# Substitutions in a nanobody directed at adenine methyltransferase

Target, adenine methyltransferase: MINKALFTSNKEDWETPQDFYDRLNAKYNFEWDLAASDGNAKCDHYFTREDNSLEQDWGKLSGNLFLNPPYGRELKLWVKKASETQLKSDQFLVMLIPSRTDTSYWHDYIFNHAEIEFLRGRLKFEVDGVGGDSAPFPSALVIYKGGNQ

Starting nanobody, numbered sequentially along the chain: DVQLVESGGGLVHPGGSLRLSCAASGRTDGILYMGWFRQAPGKDREFVAAINIADGRTYYADSVQGRFTISRDNDKNSVYLQMNSLKPEDTAVYYCAAKVFLIDSDSGGFKVYWGRGTQVTVSS

Structure prediction before any mutation:
Amino acid sequence: MINKALFTSNKEDWETPQDFYDRLNAKYNFEWDLAASDGNAKCDHYFTREDNSLEQDWGKLSGNLFLNPPYGRELKLWVKKASETQLKSDQFLVMLIPSRTDTSYWHDYIFNHAEIEFLRGRLKFEVDGVGGDSAPFPSALVIYKGGNQ
Amino acid sequence: DVQLVESGGGLVHPGGSLRLSCAASGRTDGILYMGWFRQAPGKDREFVAAINIADGRTYYADSVQGRFTISRDNDKNSVYLQMNSLKPEDTAVYYCAAKVFLIDSDSGGFKVYWGRGTQVTVSS
């Protein structure tokens, strides 16, 4: 039953709303979607779970990088890798995550390391490409730019 | 850790009304849905109604659509189920449920918390 599934599904993958992605992509023209599936990839180039994106060398990629990671217990690993990736001088990595600014990984890898844009309101993340409910968390864009040395 | 406390159950005649309440306490940040399930003796627990805490969107089982109304009071971390035009087949233990997204927890992902239930009996 559709309404019973509201309480039984275990989802850590909050799919980026297509209209939100399109507005962001108009600015950045992303080449890579770093955490995708074949069914939800936003870019022609992407890593899936089978590709194991956290084991890939993101610093070798060309073009701008989009990242909407899974928001579970591994979220801190994704944030750490994003912060530690050596980006090219004209390259951006733009990450969409919950604004849980009280966490250690916000203080270790985001504050004083990236530009931050806190989003107004709650995103309506998608399930299988269909618009969903408002998220139970506020969101932020975390932007890493190459050549800040 | 979320605790849910239901109230408002009781005995009512067919055609009558009851209002159930569920108050959430503890770590209530990250609640996505609160709602109600019910279980009659010898039957499976079934979905009744739910509400998205952030935006107020509501969901109803077909068997209660038009008769029951779920609402929220976010200042009190509470949801309510107004049950009108009650029928004997509505007789059940009603359980409050909360689906919580656990950001940065060791368990990760979603967890569902349940109340202890409140009895609703619709009888002549």

All structures and binding outcomes here are predictions from modeled complexes, not measurements.

## Side chains of CDR1 and CDR2

The first variant changes binder asparagine 52 to phenylalanine in CDR2, and the predicted effect on binding is unfavorable. Neither the starting nanobody nor the variant can be placed reliably on the target, so contacts cannot explain why a large aromatic ring fares worse than the small amide. The starting design remains the parent sequence, the best design so far and the one to which the next substitution is applied.

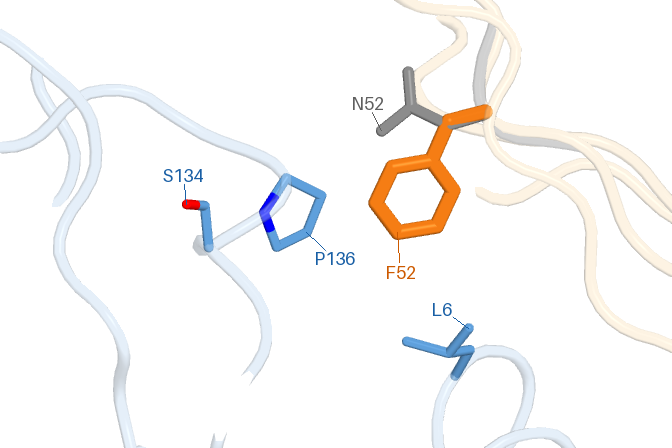
Asparagine 52 to phenylalanine, with the earlier binder overlaid on the variant's pose, the old side chain in gray, the new one in orange, and target Leu6, Ser134 and Pro136 in blue. The close-ups each come from a single predicted structure, whose polar contacts are dashed; the text counts only contacts that most of the models share.

Changing binder glycine 35 to aspartate in CDR1 gives a predicted loss. The substitution adds bulk and a negative charge where there was no side chain. The binding mode is uncertain both before and after, so the loss cannot be traced to a particular interaction, and Gly35 is kept.

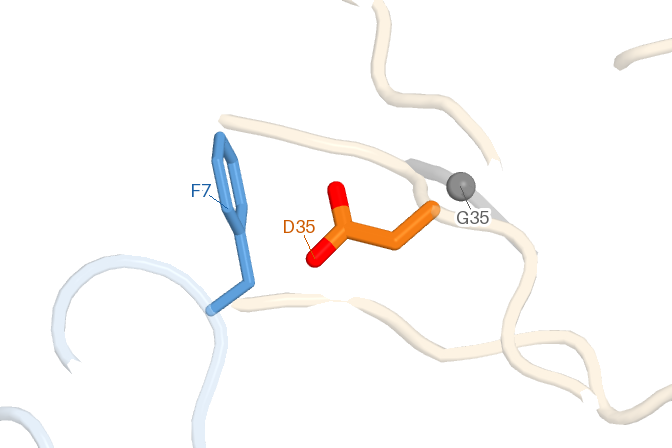
Glycine 35 to aspartate near target Phe7, with the earlier binder overlaid on the variant's pose.

The next variant built from the parent sequence changes aspartate 55 to glutamate in CDR2, and it is predicted to be the weaker binder. Glutamate keeps the negative charge and extends it by a methylene group. Again neither complex is well defined, which leaves the cause open, and the substitution is dropped.

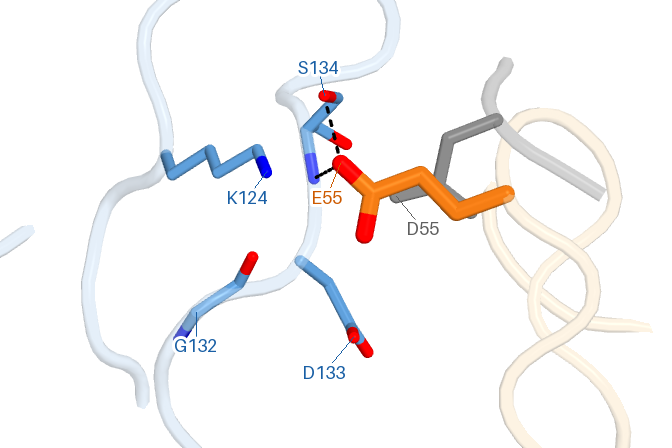
Aspartate 55 to glutamate, shown with target Lys124, Gly132, Asp133 and Ser134.

With binder alanine 54 changed to valine in CDR2, the nanobody is predicted to perform better than the parent sequence. The complex now takes on a defined arrangement, in which Val54 rests against target Arg122 and Pro136. A branched nonpolar side chain plausibly reaches the proline ring and the aliphatic part of the arginine better than a methyl group can. Val54 is carried forward into the parent sequence.

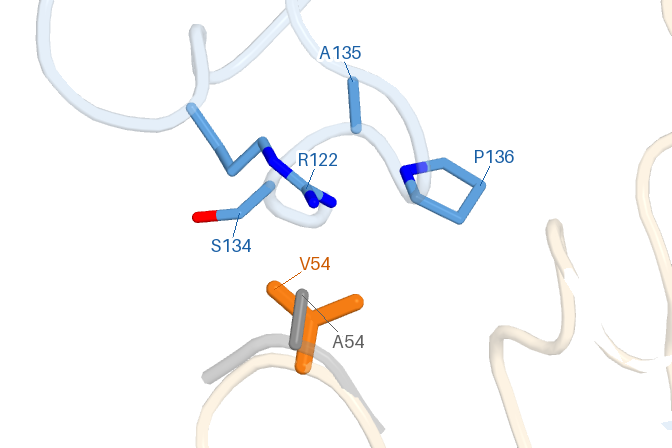
Alanine 54 to valine, shown with target Arg122, Ser134, Ala135 and Pro136.

For binder leucine 32 to tyrosine in CDR1, the computed effect on binding is unfavorable. Leu32 lies against target Asp133 and Pro136, whereas Tyr32 lies against target Trp14 and Pro136 and hydrogen bonds to the backbone of Ser134.

The rest of the interface shifts as well. Binder Asn52 gains a hydrogen bond to target Asp133, and binder Asp55 gains one to the Ser134 backbone but comes close to the like charge of Asp133. In CDR3, Phe101 loses its packing with target Trp14 and Tyr71, and Ile103 parts from target Phe137. The repulsion and lost nonpolar contact may together outweigh the new hydrogen bonds. The parent sequence keeps Leu32.

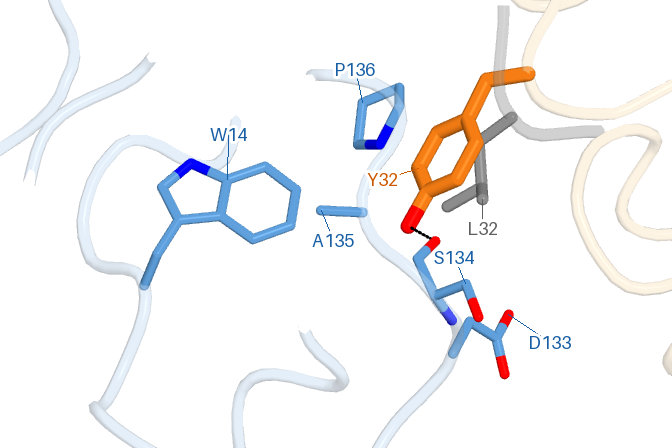
Leucine 32 to tyrosine, shown with target Trp14, Asp133, Ser134 and Pro136.

## The base of CDR3 and the tip of CDR2

Changing binder alanine 98 to serine, at the base of CDR3, is predicted to be neutral. Either side chain only grazes target Phe7, and the hydroxyl finds no hydrogen-bonding partner on the target. Framework residue Phe37 picks up contact with target Lys4, without an evident net benefit. The parent sequence is unchanged.

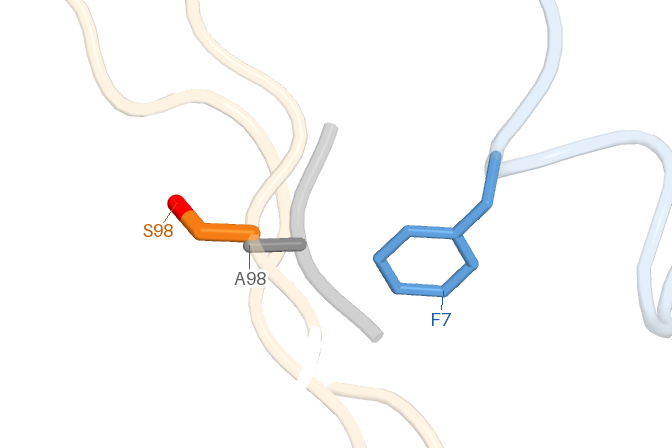
Alanine 98 to serine beside target Phe7.

A variant of the parent sequence that changes valine 54 to threonine is predicted to be much the weaker binder. Val54 packs against target Arg122 and Pro136, but with Thr54 the nanobody no longer has a dependable placement. The residues are similar in shape and differ by a hydroxyl in place of a methyl group. Taken with the alanine result, this suggests that the site needs both sufficient size and nonpolar character. Val54 stays.

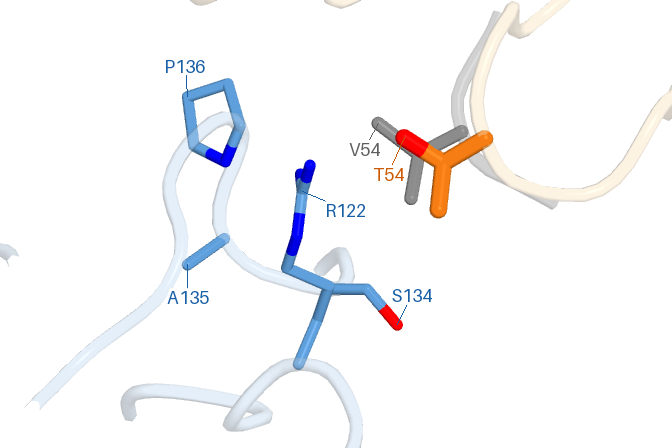
Valine 54 to threonine, shown with target Arg122, Ser134, Ala135 and Pro136.

With binder alanine 98 changed to aspartate, the modeled nanobody performs worse than the parent sequence. The marginal contact with target Phe7 persists, so the contacts do not account for the decline. Since alanine and serine are both tolerated, one possibility is that a larger, charged group is costly to bury at the base of the loop. Ala98 is retained.

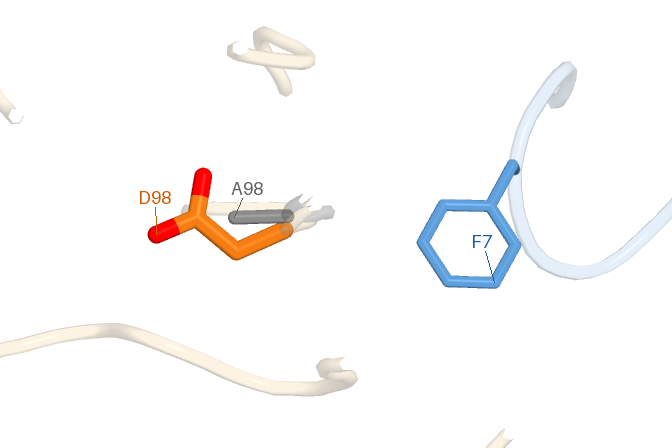
Alanine 98 to aspartate beside target Phe7.

## Charged and aromatic patches of the target

For binder aspartate 104 to tyrosine in CDR3, the predicted effect on binding is strongly unfavorable. Asp104 forms a salt bridge with target Arg100, hydrogen bonds to and packs against target Tyr105, and shares a backbone hydrogen bond with target Tyr71. The variant has no well-defined binding mode. Tyrosine cannot supply the charge that pairs with the arginine, and its ring probably fits poorly in a site that suits a compact carboxylate. Asp104 is kept.

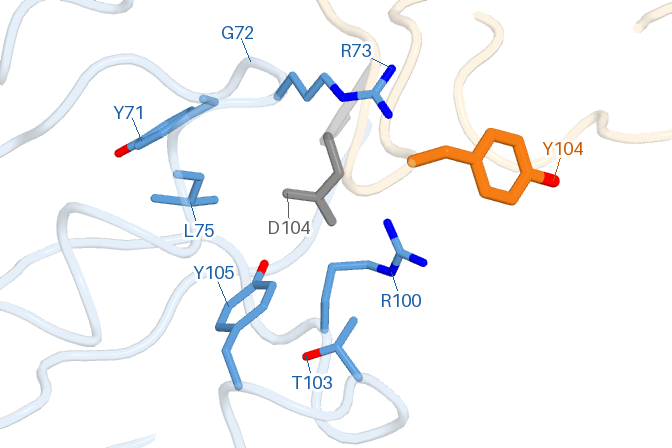
Aspartate 104 to tyrosine, with the variant overlaid on the earlier design's pose near target Tyr71, Arg73, Arg100 and Tyr105.

Changing binder glycine 35 to glutamate gives a large predicted loss. Gly35 sits just within reach of target Phe7, and with Glu35 the position of the nanobody becomes uncertain. Aspartate is also unfavorable here, which suggests that an acidic side chain does not suit the space next to this aromatic ring. These variants do not separate the cost of charge from that of bulk, and glycine remains.

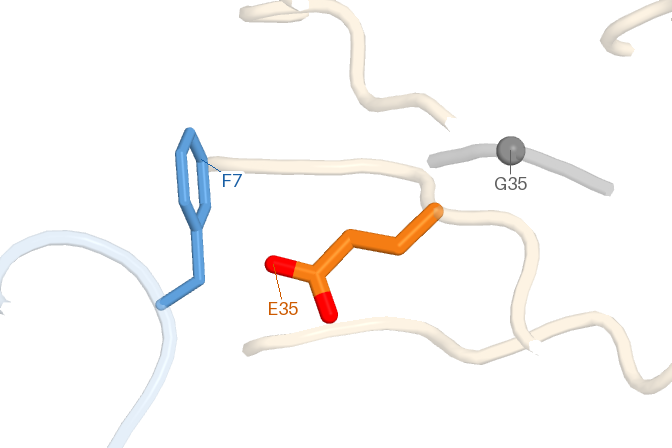
Glycine 35 to glutamate beside target Phe7.

Built from the same parent sequence, the arginine 57 to lysine variant in CDR2 is expected to bind more weakly. Binder Arg57 forms a salt bridge with target Asp133, while the lysine variant cannot be positioned with confidence. Positive charge alone therefore seems insufficient. The longer reach of arginine, or the hydrogen-bonding geometry of its flat guanidinium group, may be what matters. Arg57 is retained.

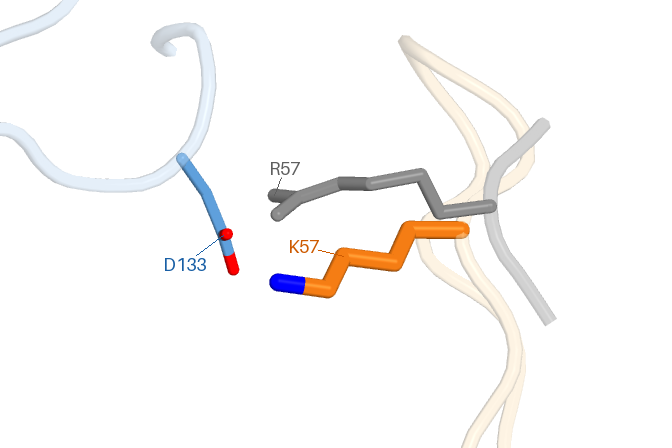
Arginine 57 to lysine, shown with target Asp133.

With binder phenylalanine 110 changed to tyrosine in CDR3, predicted performance falls far below that of the parent sequence. Phe110 packs against target Trp14, and its backbone hydrogen bonds to that of target Asn10. Adding the hydroxyl leaves the complex without a reliable arrangement. The group may be crowded or buried without a partner, although the variant offers no dependable contacts to confirm this. Phe110 stays.

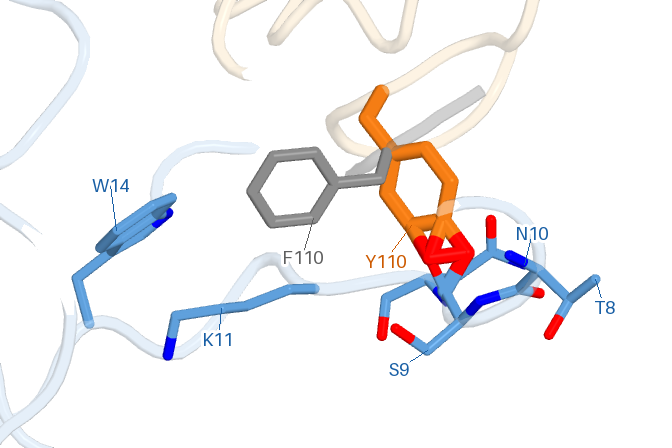
Phenylalanine 110 to tyrosine, shown with target Ser9, Asn10, Lys11 and Trp14.

## The surface around target Asp133

For binder aspartate 55 to glycine in CDR2, the predicted effect on binding is strongly favorable. Asp55 has no persistent contact with the target, and Gly55 only brushes target Ser134, so the main changes involve neighboring residues. Binder Asn52 now packs against target Asp133 and hydrogen bonds to the Ser134 backbone. Binder Val54 exchanges its contact with target Pro136 for one with Ser134, and binder Leu32 loses contact with Asp133.

Removing a carboxylate probably lets CDR2 settle against this acidic target loop, a reading consistent with the poor result for glutamate, which keeps the charge. The backbone freedom of glycine may also help. Gly55 joins Val54 in the parent sequence.

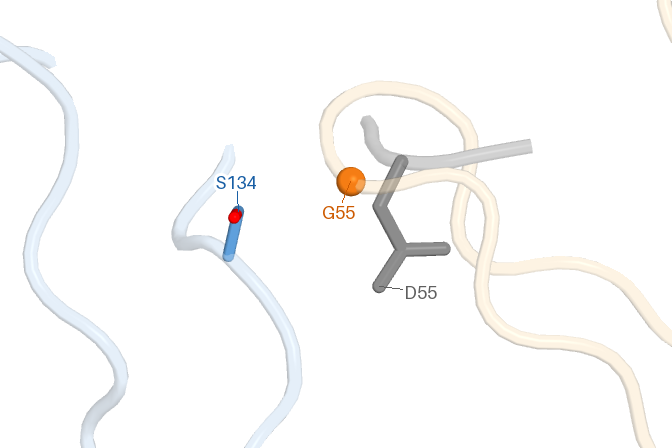
Aspartate 55 to glycine beside target Ser134.

Changing binder leucine 32 to tyrosine, now in the presence of Gly55, gives a predicted gain. Leu32 in this parent sequence touches target Trp14 and Pro136. The larger Tyr32 preserves those contacts and also reaches target Val127, covering more of the nonpolar patch.

The same substitution is unfavorable in the earlier parent sequence, which differs only in having Asp55. There, tyrosine comes with a close approach of Asp55 to target Asp133 and a loss of CDR3 packing. Glycine appears to let the ring be accommodated without those costs. Tyr32 is carried forward.

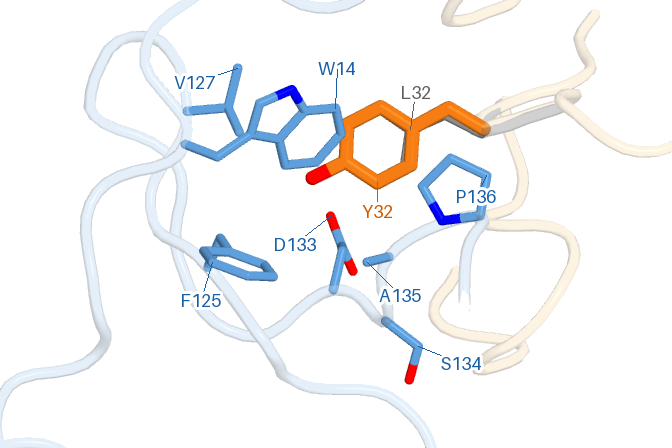
Leucine 32 to tyrosine, shown with target Trp14, Phe125, Val127, Asp133 and Pro136.

The variant that changes tyrosine 33 to asparagine in CDR1 of this parent sequence is predicted to be a far weaker binder. Tyr33 packs against target Leu6, Phe7 and Asp133 and hydrogen bonds to Asp133, whereas Asn33 retains only the contact with Phe7. Elsewhere, binder Tyr32 loses target Val127, binder Arg57 no longer packs against Asp133, and binder Asp106 loses its salt bridge with target Arg73.

A new hydrogen bond from binder Lys99 to the backbone of target Ala5 does not compensate. Asparagine is probably too short to bridge the target's N-terminal helix and the Asp133 loop as tyrosine does. Tyr33 is kept.

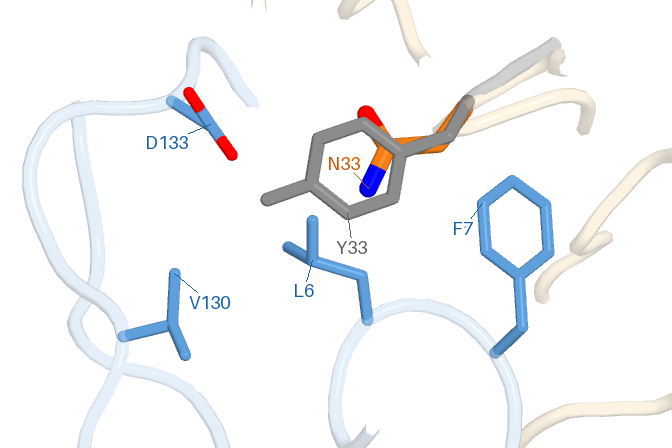
Tyrosine 33 to asparagine, shown with target Leu6, Phe7, Val130 and Asp133.

## The whole interface

The best design overall has the sequence: DVQLVESGGGLVHPGGSLRLSCAASGRTDGIYYMGWFRQAPGKDREFVAAINIVGGRTYYADSVQGRFTISRDNDKNSVYLQMNSLKPEDTAVYYCAAKVFLIDSDSGGFKVYWGRGTQVTVSS

It combines alanine 54 to valine, aspartate 55 to glycine and leucine 32 to tyrosine. It is predicted to bind far better than the starting nanobody, and its interface is modeled with confidence.

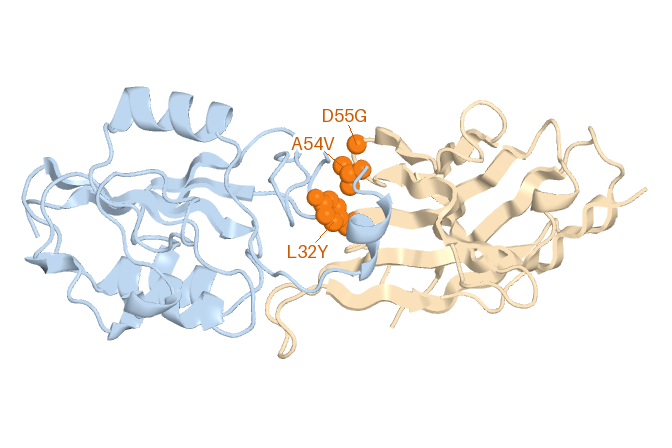
The final complex, with the target in pale blue, the binder in pale orange and the side chains that differ from the start as orange spheres.

The predictions favor a binder that covers the target's nonpolar patches with aromatic and aliphatic side chains. Binder Tyr32, Phe101 and Phe110 gather around target Trp14, while binder Ile103 meets target Pro98 and Phe137. Target Phe7 lies among binder Tyr33, Phe37, Ala50, Ala97, Lys99 and Val112. Of these binder positions, only 32, 33 and 110 are tested by substitution. Tyrosine is favored at 33 and phenylalanine at 110, and tyrosine helps at 32 alongside Gly55 but not Asp55.

In CDR2, the models favor a branched nonpolar residue at 54 and glycine at 55, with Asn52 and Arg57 engaging the target loop around Asp133. In CDR3 they favor a compact acid at 104 to pair with target Arg100, while the untested Asp106 pairs with target Arg73. They argue against acidic side chains at binder positions 35, 55 and 98, bulky rings at 52 and 104, and a short amide at 33. Even conservative changes are predicted to weaken binding, including lysine at 57 and a hydroxyl at 54 or 110.